The target was the pentacotripeptide-repeat region of a PRORP domain-containing protein from the BOP clade.

Target sequence: MKRTEEALGVLLHRMPDDLPNAISYSVILKSFCDSGRSQLALDLLQMMAKKGADHSPDVVAYNMVIDGFFKEGEVSKACDLFHEMIQQGVVPTVVTYNSVIDALCKARAMDKAEVVLRSMVHNGVHPNTVTYNSLIQGLWDS

Starting minibinder sequence: MTKEELEAMYQKRIEELQAKGTVTEDEAFEAIMEIHDTAAAENDPGLIPVHEDAIERVFNLWKASQ

Co-folded model of the target and the binder:
Amino acid sequence: MKRTEEALGVLLHRMPDDLPNAISYSVILKSFCDSGRSQLALDLLQMMAKKGADHSPDVVAYNMVIDGFFKEGEVSKACDLFHEMIQQGVVPTVVTYNSVIDALCKARAMDKAEVVLRSMVHNGVHPNTVTYNSLIQGLWDS
Amino acid sequence: MTKEELEAMYQKRIEELQAKGTVTEDEAFEAIMEIHDTAAAENDPGLIPVHEDAIERVFNLWKASQ
């Protein structure tokens, strides 16, 4: 009790750039993802989204958990979260799309990679050399 | 702080939450932020599993209250 209150009191006296915020959550999210516990990272991410305002997850937070799911072999969860970020109004960048397409190709989910590629084009994000290289490598053993 | 002292501190906090009977989303969020702030202050990679276990236990209490 007292030591927790002392720790909280110290952080409340820090400069504004040291205050708990979305950056602080990214540290926790990364730790969970790096330890193979991306479902806990998702639980926290969804709590952040519900809180809104200064706690709202950004593209970096979503990408981190999506990548964590891919590394754990949870392709369906990664795809569901990718669509959820779009539904929440968090706009994927070309880097986001390329990372998802590459991970899907490496997971041999070429049908899902095509769906993501069509979404990329539909939303006006132009595929680049990284996009095509990932697709070519995914098709190599087909 | 030693691993044992940290574990005892988190156990006491978890017991306080359990004693309430139900844990609201705001209470879970506050507890998770307290654990994060403690972890940042300790800045010890060897203690990261202790902090993560505590956060997971708070999530479990909150989910059980839903």

All structures and effects on binding described here came from computation, and none was measured in an experiment.

The first mutant was D26W+E52Q, in the binder's second and third helices. The starting design had no reliable placement on the target, so neither Asp26 nor Glu52 had known partners. As a result of the pair, predicted affinity decreased. The mutant's placement was also uncertain, leaving no contacts to explain the loss.

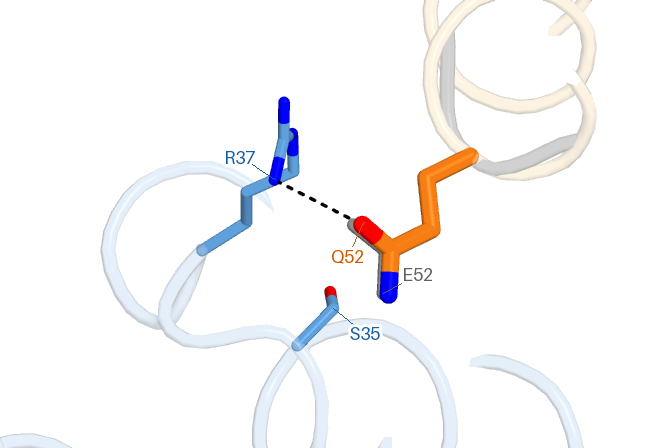
E52Q near target Ser35 and Arg37, with the old binder laid onto the new pose; in the close-ups the old side chain is gray, the new one orange and the target's residues blue. In every panel, a dashed line is a polar contact in that particular model; the text counts only contacts that most of the models share.

A8E put an acid in the first helix, where Ala8 had no assignable contacts. With A8E, the modelled association seemed to hold. The binding mode stayed unresolved, and the starting sequence remained the working design.

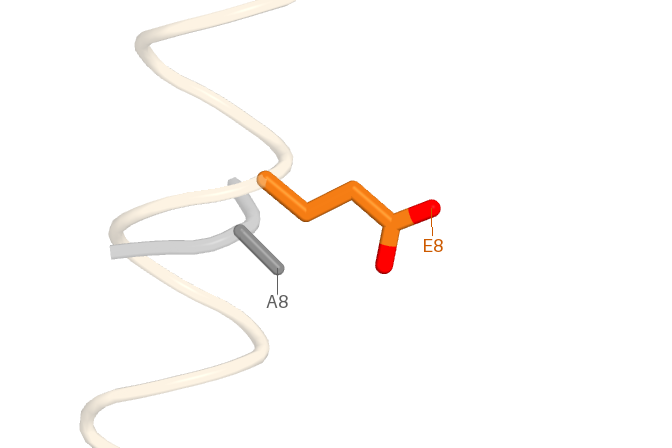
A8E, with no target residue close enough to be drawn.

E16D shortened Glu16, another first-helix residue without known partners. This mutant was predicted to bind about as tightly as the working design. It kept the negative charge, gained no definite placement and was not adopted.

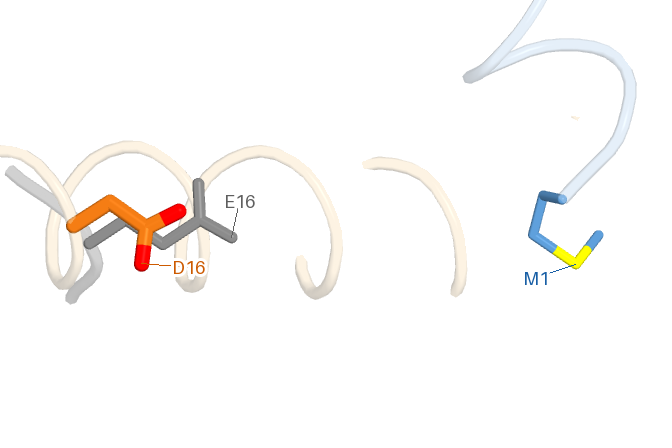
E16D, shown with target Met1.

E25K+D37N reversed one charge and removed another in the second helix, where neither Glu25 nor Asp37 could be assigned a partner. Computed affinity fell as a result. With the complex still ill-defined, the loss could not be traced to either substitution.

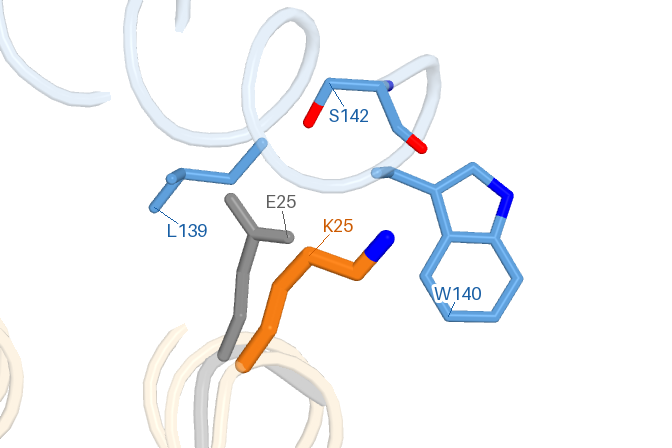
E25K near target Leu139, Trp140 and Ser142, with the old binder laid onto the new pose.

E34R reversed the charge of Glu34, also in the second helix and without established contacts. With E34R, the predicted association appeared unchanged. No dependable binding mode emerged, and the substitution was set aside.

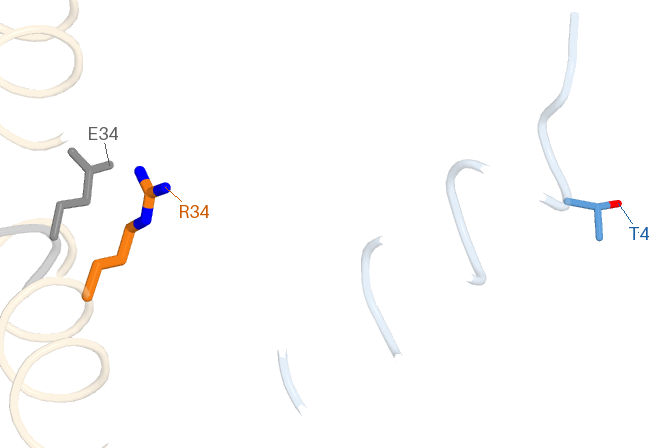
E34R, shown with target Thr4.

K12L+F59T made Lys12 in the first helix hydrophobic and swapped Phe59 in the third for a small polar residue. What either had touched was unknown. The mutant was expected to bind more loosely than the working design. Its position on the target remained doubtful, so the cause was unclear.

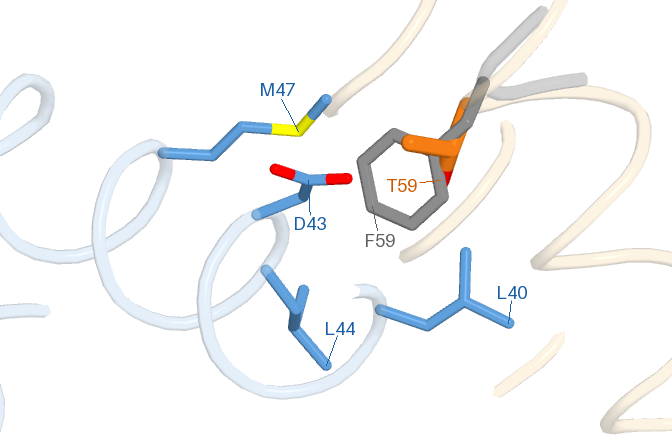
F59T, shown with target Leu40, Asp43, Leu44 and Met47.

E56N replaced Glu56, a third-helix residue with no assignable partner, with a shorter, neutral amide. As a result, predicted affinity dropped. The model was again too uncertain to show why.

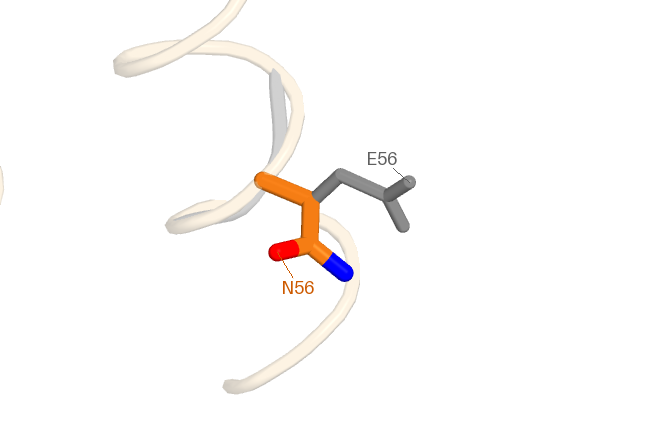
E56N, with the old binder laid onto the new pose and no target residue close enough to be drawn.

F59L exchanged the aromatic ring of Phe59, whose contacts were undefined, for an aliphatic side chain. With F59L, the modelled association improved greatly, and the binder took up a well-defined position. Leu59 rested against Asp43 and Leu44 on a target helix. Leucine probably fitted where the rigid ring was awkward, while offering more nonpolar surface and better helix propensity than the threonine tried earlier alongside K12L. This mutant became the working design.

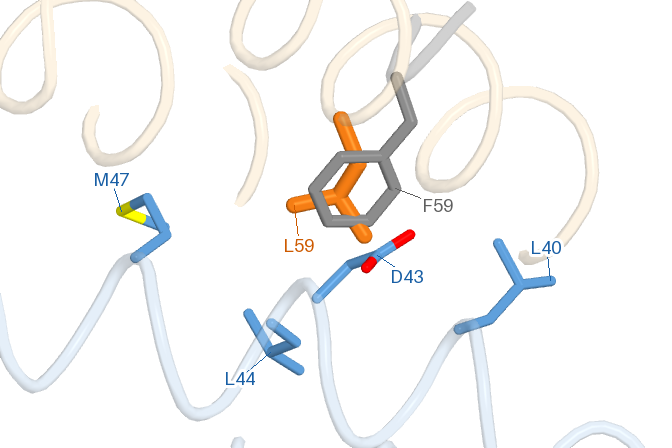
F59L, shown with target Leu40, Asp43, Leu44 and Met47.

Q18E added a negative charge in the first helix, where Gln18 made no persistent contact with the target. The mutant was predicted to bind more loosely. Glu18 also stayed off the target, while binder Ile32, Met33 and His36 gained contacts with target Met47, Tyr25 and Ile28, respectively. These changes did not explain the loss.

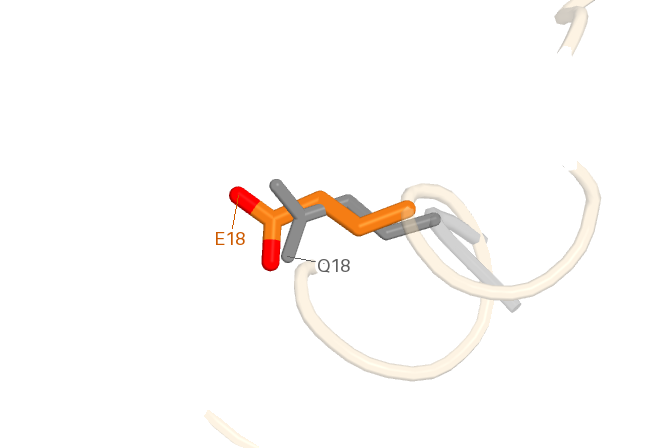
Q18E, with the old binder laid onto the new pose and no target residue close enough to be drawn.

I48L+I55L changed the branching of two third-helix side chains. Ile48 had no lasting contact, whereas Ile55 lay against target Ile28 and Phe32. As a result of the pair, computed affinity decreased. Leu48 only grazed target Ser31, and Leu55 kept Ile28 but lost Phe32. Binder Ile32 reached target Met47, and binder Glu25 left target Lys51. Isoleucine's shape may have suited the hydrophobic patch at position 55 better, though neither substitution was tested alone.

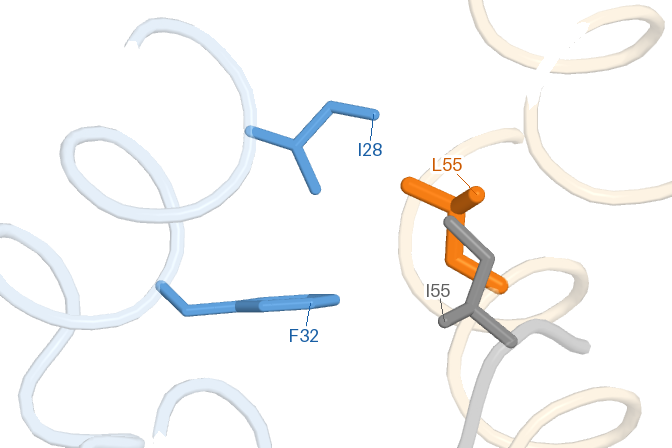
I55L, shown with target Ile28 and Phe32.

E52Q was then tried alone on the working design. Binder Glu52 had hydrogen-bonded to target Ser31, leaned on Phe32 and formed a salt bridge with Arg37, a loop residue. With E52Q, the predicted association deteriorated sharply. Gln52 hydrogen-bonded to target Ser31, Ser35 and Arg37 and still touched Phe32, but the salt bridge was gone. Binder Glu25 and Gln66 lost contacts with target Lys51 and Lys50, although binder Met33, His36 and Ile48 gained others. A long polar side chain may have been costly to bury here without a charge pair to compensate.

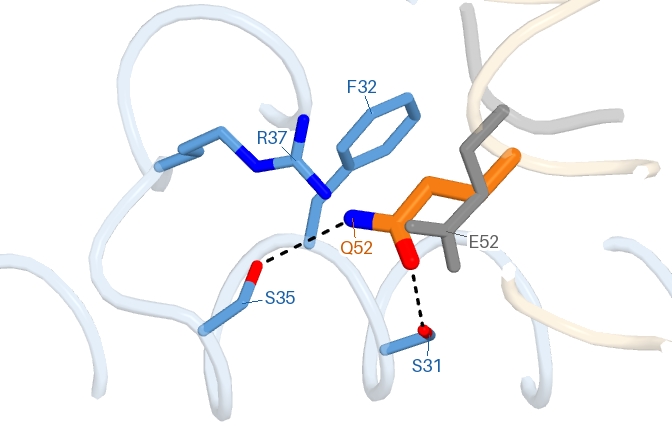
E52Q, shown with target Ser31, Phe32, Ser35 and Arg37.

E25Y put an aromatic ring in place of binder Glu25, which had lain against target Lys50 and Lys51 and formed a salt bridge with Lys50. The mutant was predicted to bind far more loosely. It no longer had a credible placement on the target. The acid probably helped anchor the second helix at these lysines, a role that bulky, neutral tyrosine could not fill.

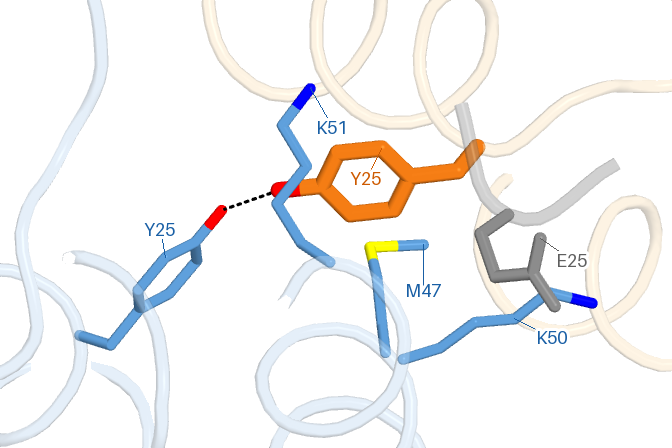
E25Y, shown with target Tyr25, Met47, Lys50 and Lys51.

E52L offered a hydrophobic replacement for binder Glu52, the partner of target Ser31, Phe32 and Arg37. As a result of E52L, modelled affinity declined. Leu52 sat against Ser31 and Phe32 with neither the hydrogen bond nor the salt bridge. Binder Ile32 picked up target Met47, while binder Glu25 lost target Lys51. Leucine apparently gave up the polar interactions without fitting well enough to repay them.

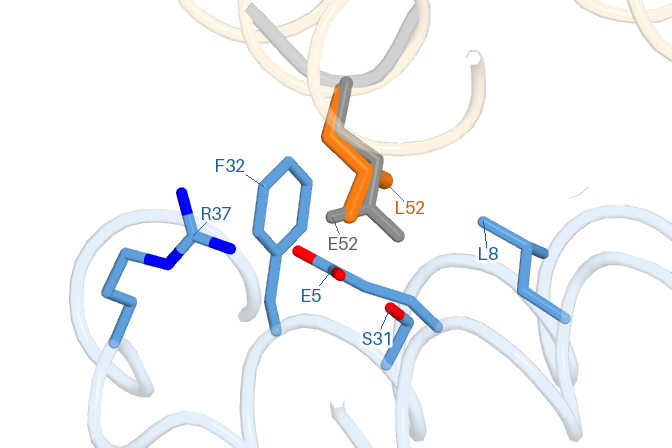
E52L near target Glu5, Leu8, Ser31, Phe32 and Arg37, with the old binder laid onto the new pose.

H36L+H51Y replaced two binder histidines. His36 in the second helix had touched target Ser24, and His51 in the third had no regular partner. With the pair, the computed association seemed to improve. Leu36 lay against target Tyr25, and Tyr51 just brushed target Ile28. Binder Ile32 gained target Leu44 and Met47, and binder Met33 gained target Met48, while the contacts of binder Glu25 with target Lys51 and binder Gln66 with target Lys50 lapsed. A more hydrophobic face plausibly seated the second helix better, but the credit could not be divided. Both substitutions entered the working design.

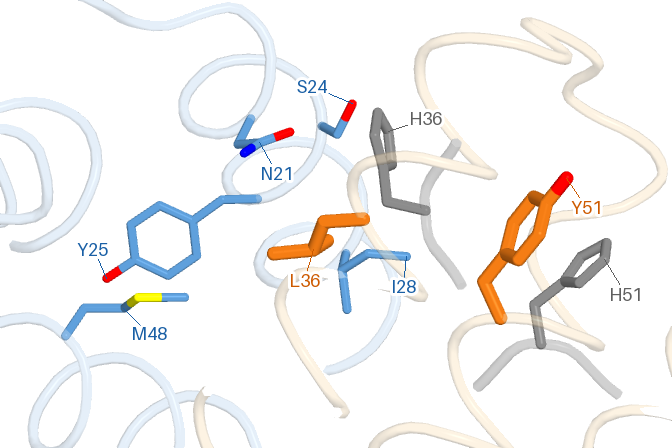
H36L+H51Y, shown with target Asn21, Ser24, Tyr25, Ile28 and Met48.

E52A cut binder Glu52 back to a methyl group. The glutamate had still been engaging target Ser31, Phe32 and Arg37 as before. This mutant was predicted to bind more tightly than the working design. Ala52 nestled against target Ile28 and Phe32, with the hydrogen bond and salt bridge gone, and binder Met33 lost target Met48. The site seemed to be cramped: alanine could let the helices approach closely, whereas glutamine and leucine had kept the bulk without glutamate's compensating charge. Those two had been tested before H36L+H51Y, so the comparison was imperfect. E52A was carried forward.

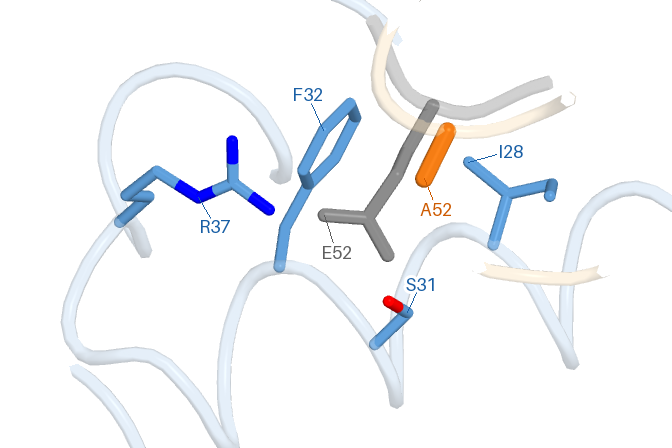
E52A, shown with target Ile28, Ser31, Phe32 and Arg37.

F29M changed binder Phe29, whose ring spread from the second helix across target Met47, Met48, Lys51 and the loop residue His55. Predicted affinity held after this substitution. Met29 kept only Met47 and Lys51, and binder Asp26 lost its salt bridge to target Lys51. However, binder Met33 gained target Met48 and Lys51, and binder Ile55 gained target Leu44. A long, flexible side chain, helped by its neighbors, seemed able to stand in for the ring. The working design kept Phe29.

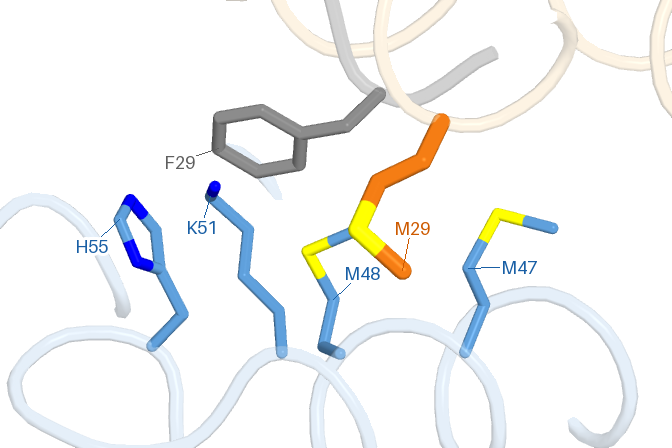
F29M, shown with target Met47, Met48, Lys51 and His55.

F29V placed a short, beta-branched residue where the same ring covered target Met47, Met48, Lys51 and His55. With F29V, the modelled association deteriorated severely. Val29 touched Met47 and Lys51, as methionine had, but binder Glu25 no longer lay against target Lys50, and binder Ile32 left target Met47. New contacts from binder Ala28, Met33 and Ile55 did not compensate. Valine probably filled too little space, and its branching is also less favorable in a helix.

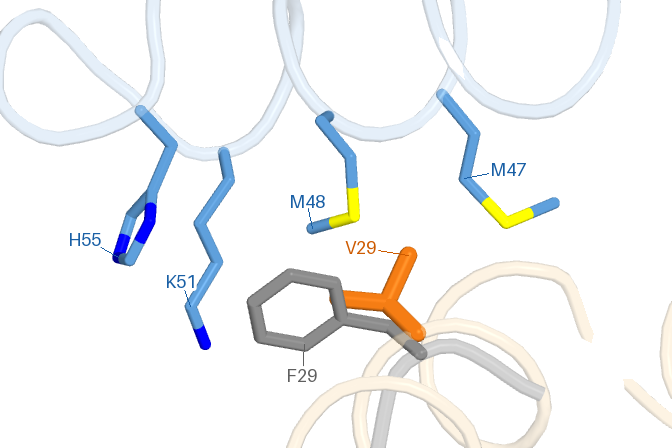
F29V, shown with target Met47, Met48, Lys51 and His55.

I32L+E56L altered both interface helices. Binder Ile32 had touched target Leu44 and Met47, while binder Glu56 had rested on target Phe32 and Leu40 and paired with Arg37. The mutant was expected to bind much more loosely. Leu32 retained only Met47, and Leu56 kept the nonpolar contacts without the salt bridge, though binder Glu25, Met33 and Ile55 gained contacts. With Glu52 already replaced, target Arg37 was left without an acidic partner. That may have been costly, but it could not be separated from the altered packing at position 32.

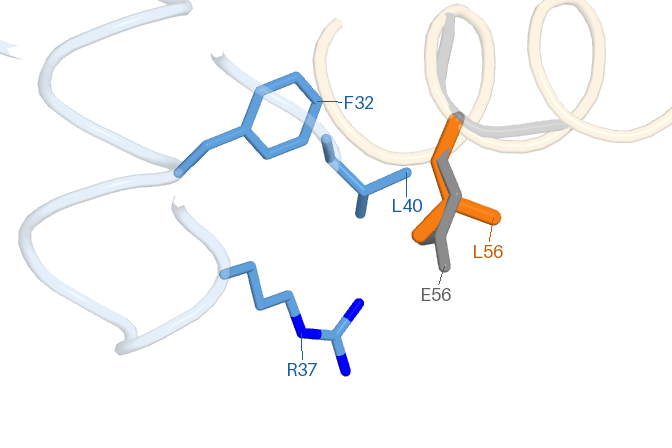
E56L near target Phe32, Arg37 and Leu40, with the old binder laid onto the new pose.

F29I+I48A shrank binder Phe29, which had covered target Met47, Met48, Lys51 and His55, and binder Ile48, which by then touched target Val27. As a result, predicted affinity fell steeply. The binder shifted, with Ile29 reaching only Met47 and Ala48 scarcely meeting target Val27 and Ile28. Binder Met33 and Leu59 gained contacts, but binder Asp26 lost its salt bridge to target Lys51, and binder Ile32 and Lys63 lost their packing against target Met47 and Asp43. The result echoed F29V and suggested that beta-branching suited position 29 poorly, although I48A may have contributed.

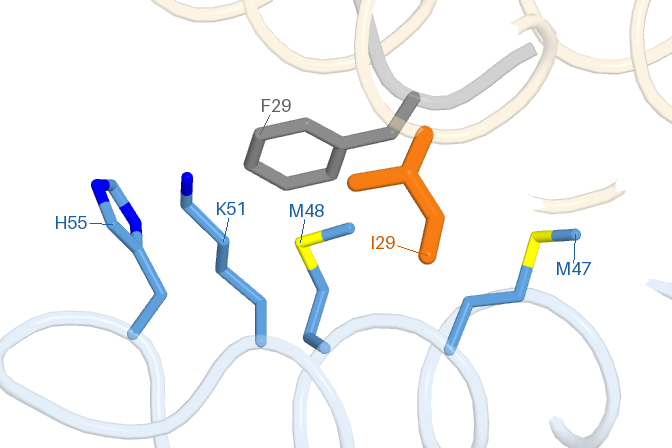
F29I, shown with target Met47, Met48, Lys51 and His55.

The best design overall carried H36L+H51Y+E52A+F59L. It had a confidently modelled interface and was predicted to bind far better than the start.

Final minibinder sequence: MTKEELEAMYQKRIEELQAKGTVTEDEAFEAIMEILDTAAAENDPGLIPVYADAIERVLNLWKASQ

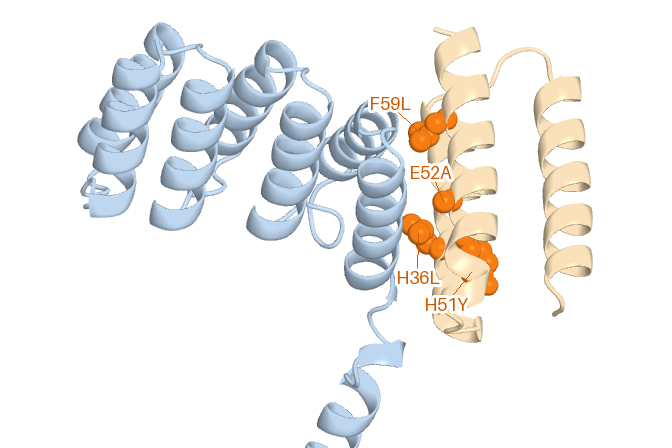
The whole final complex, with the target pale blue, the binder pale orange and the side chains that differ from the start as orange spheres.

The predictions favored a hydrophobic face, built from the binder's second and third helices, with side chains sized to the target's helical surface. Leucine at binder position 59, against target Asp43 and Leu44, gave the largest gain. Position 52 did best with a small alanine against target Ile28 and Phe32. Position 29 called for a large or long nonpolar residue, phenylalanine or methionine, over target Met47 and Lys51. Binder Ile32 on target Leu44 and Met47, Leu36 on Ser24 and Tyr25, Ile48 on Val27 and Ile55 on Ile28 and Phe32 filled out this face, although these positions and Tyr51 were varied only in pairs. Binder Met33, on target Asn21 and His55, and binder Trp62, on target Met47, were never varied.

Complementary charges bordered that face: binder Glu25 paired with target Lys50, Asp26 with Lys51, Glu56 with Arg37 and Lys63 with Asp43. The predictions argued against tyrosine at binder position 25, valine at 29, glutamine or leucine at 52 and phenylalanine at 59. From paired substitutions, they argued more tentatively against isoleucine at 29, leucine at 32 or 55 and removing the acid at 56. Overall, they favored a close fit over added hydrogen bonds or hydrophobic bulk alone.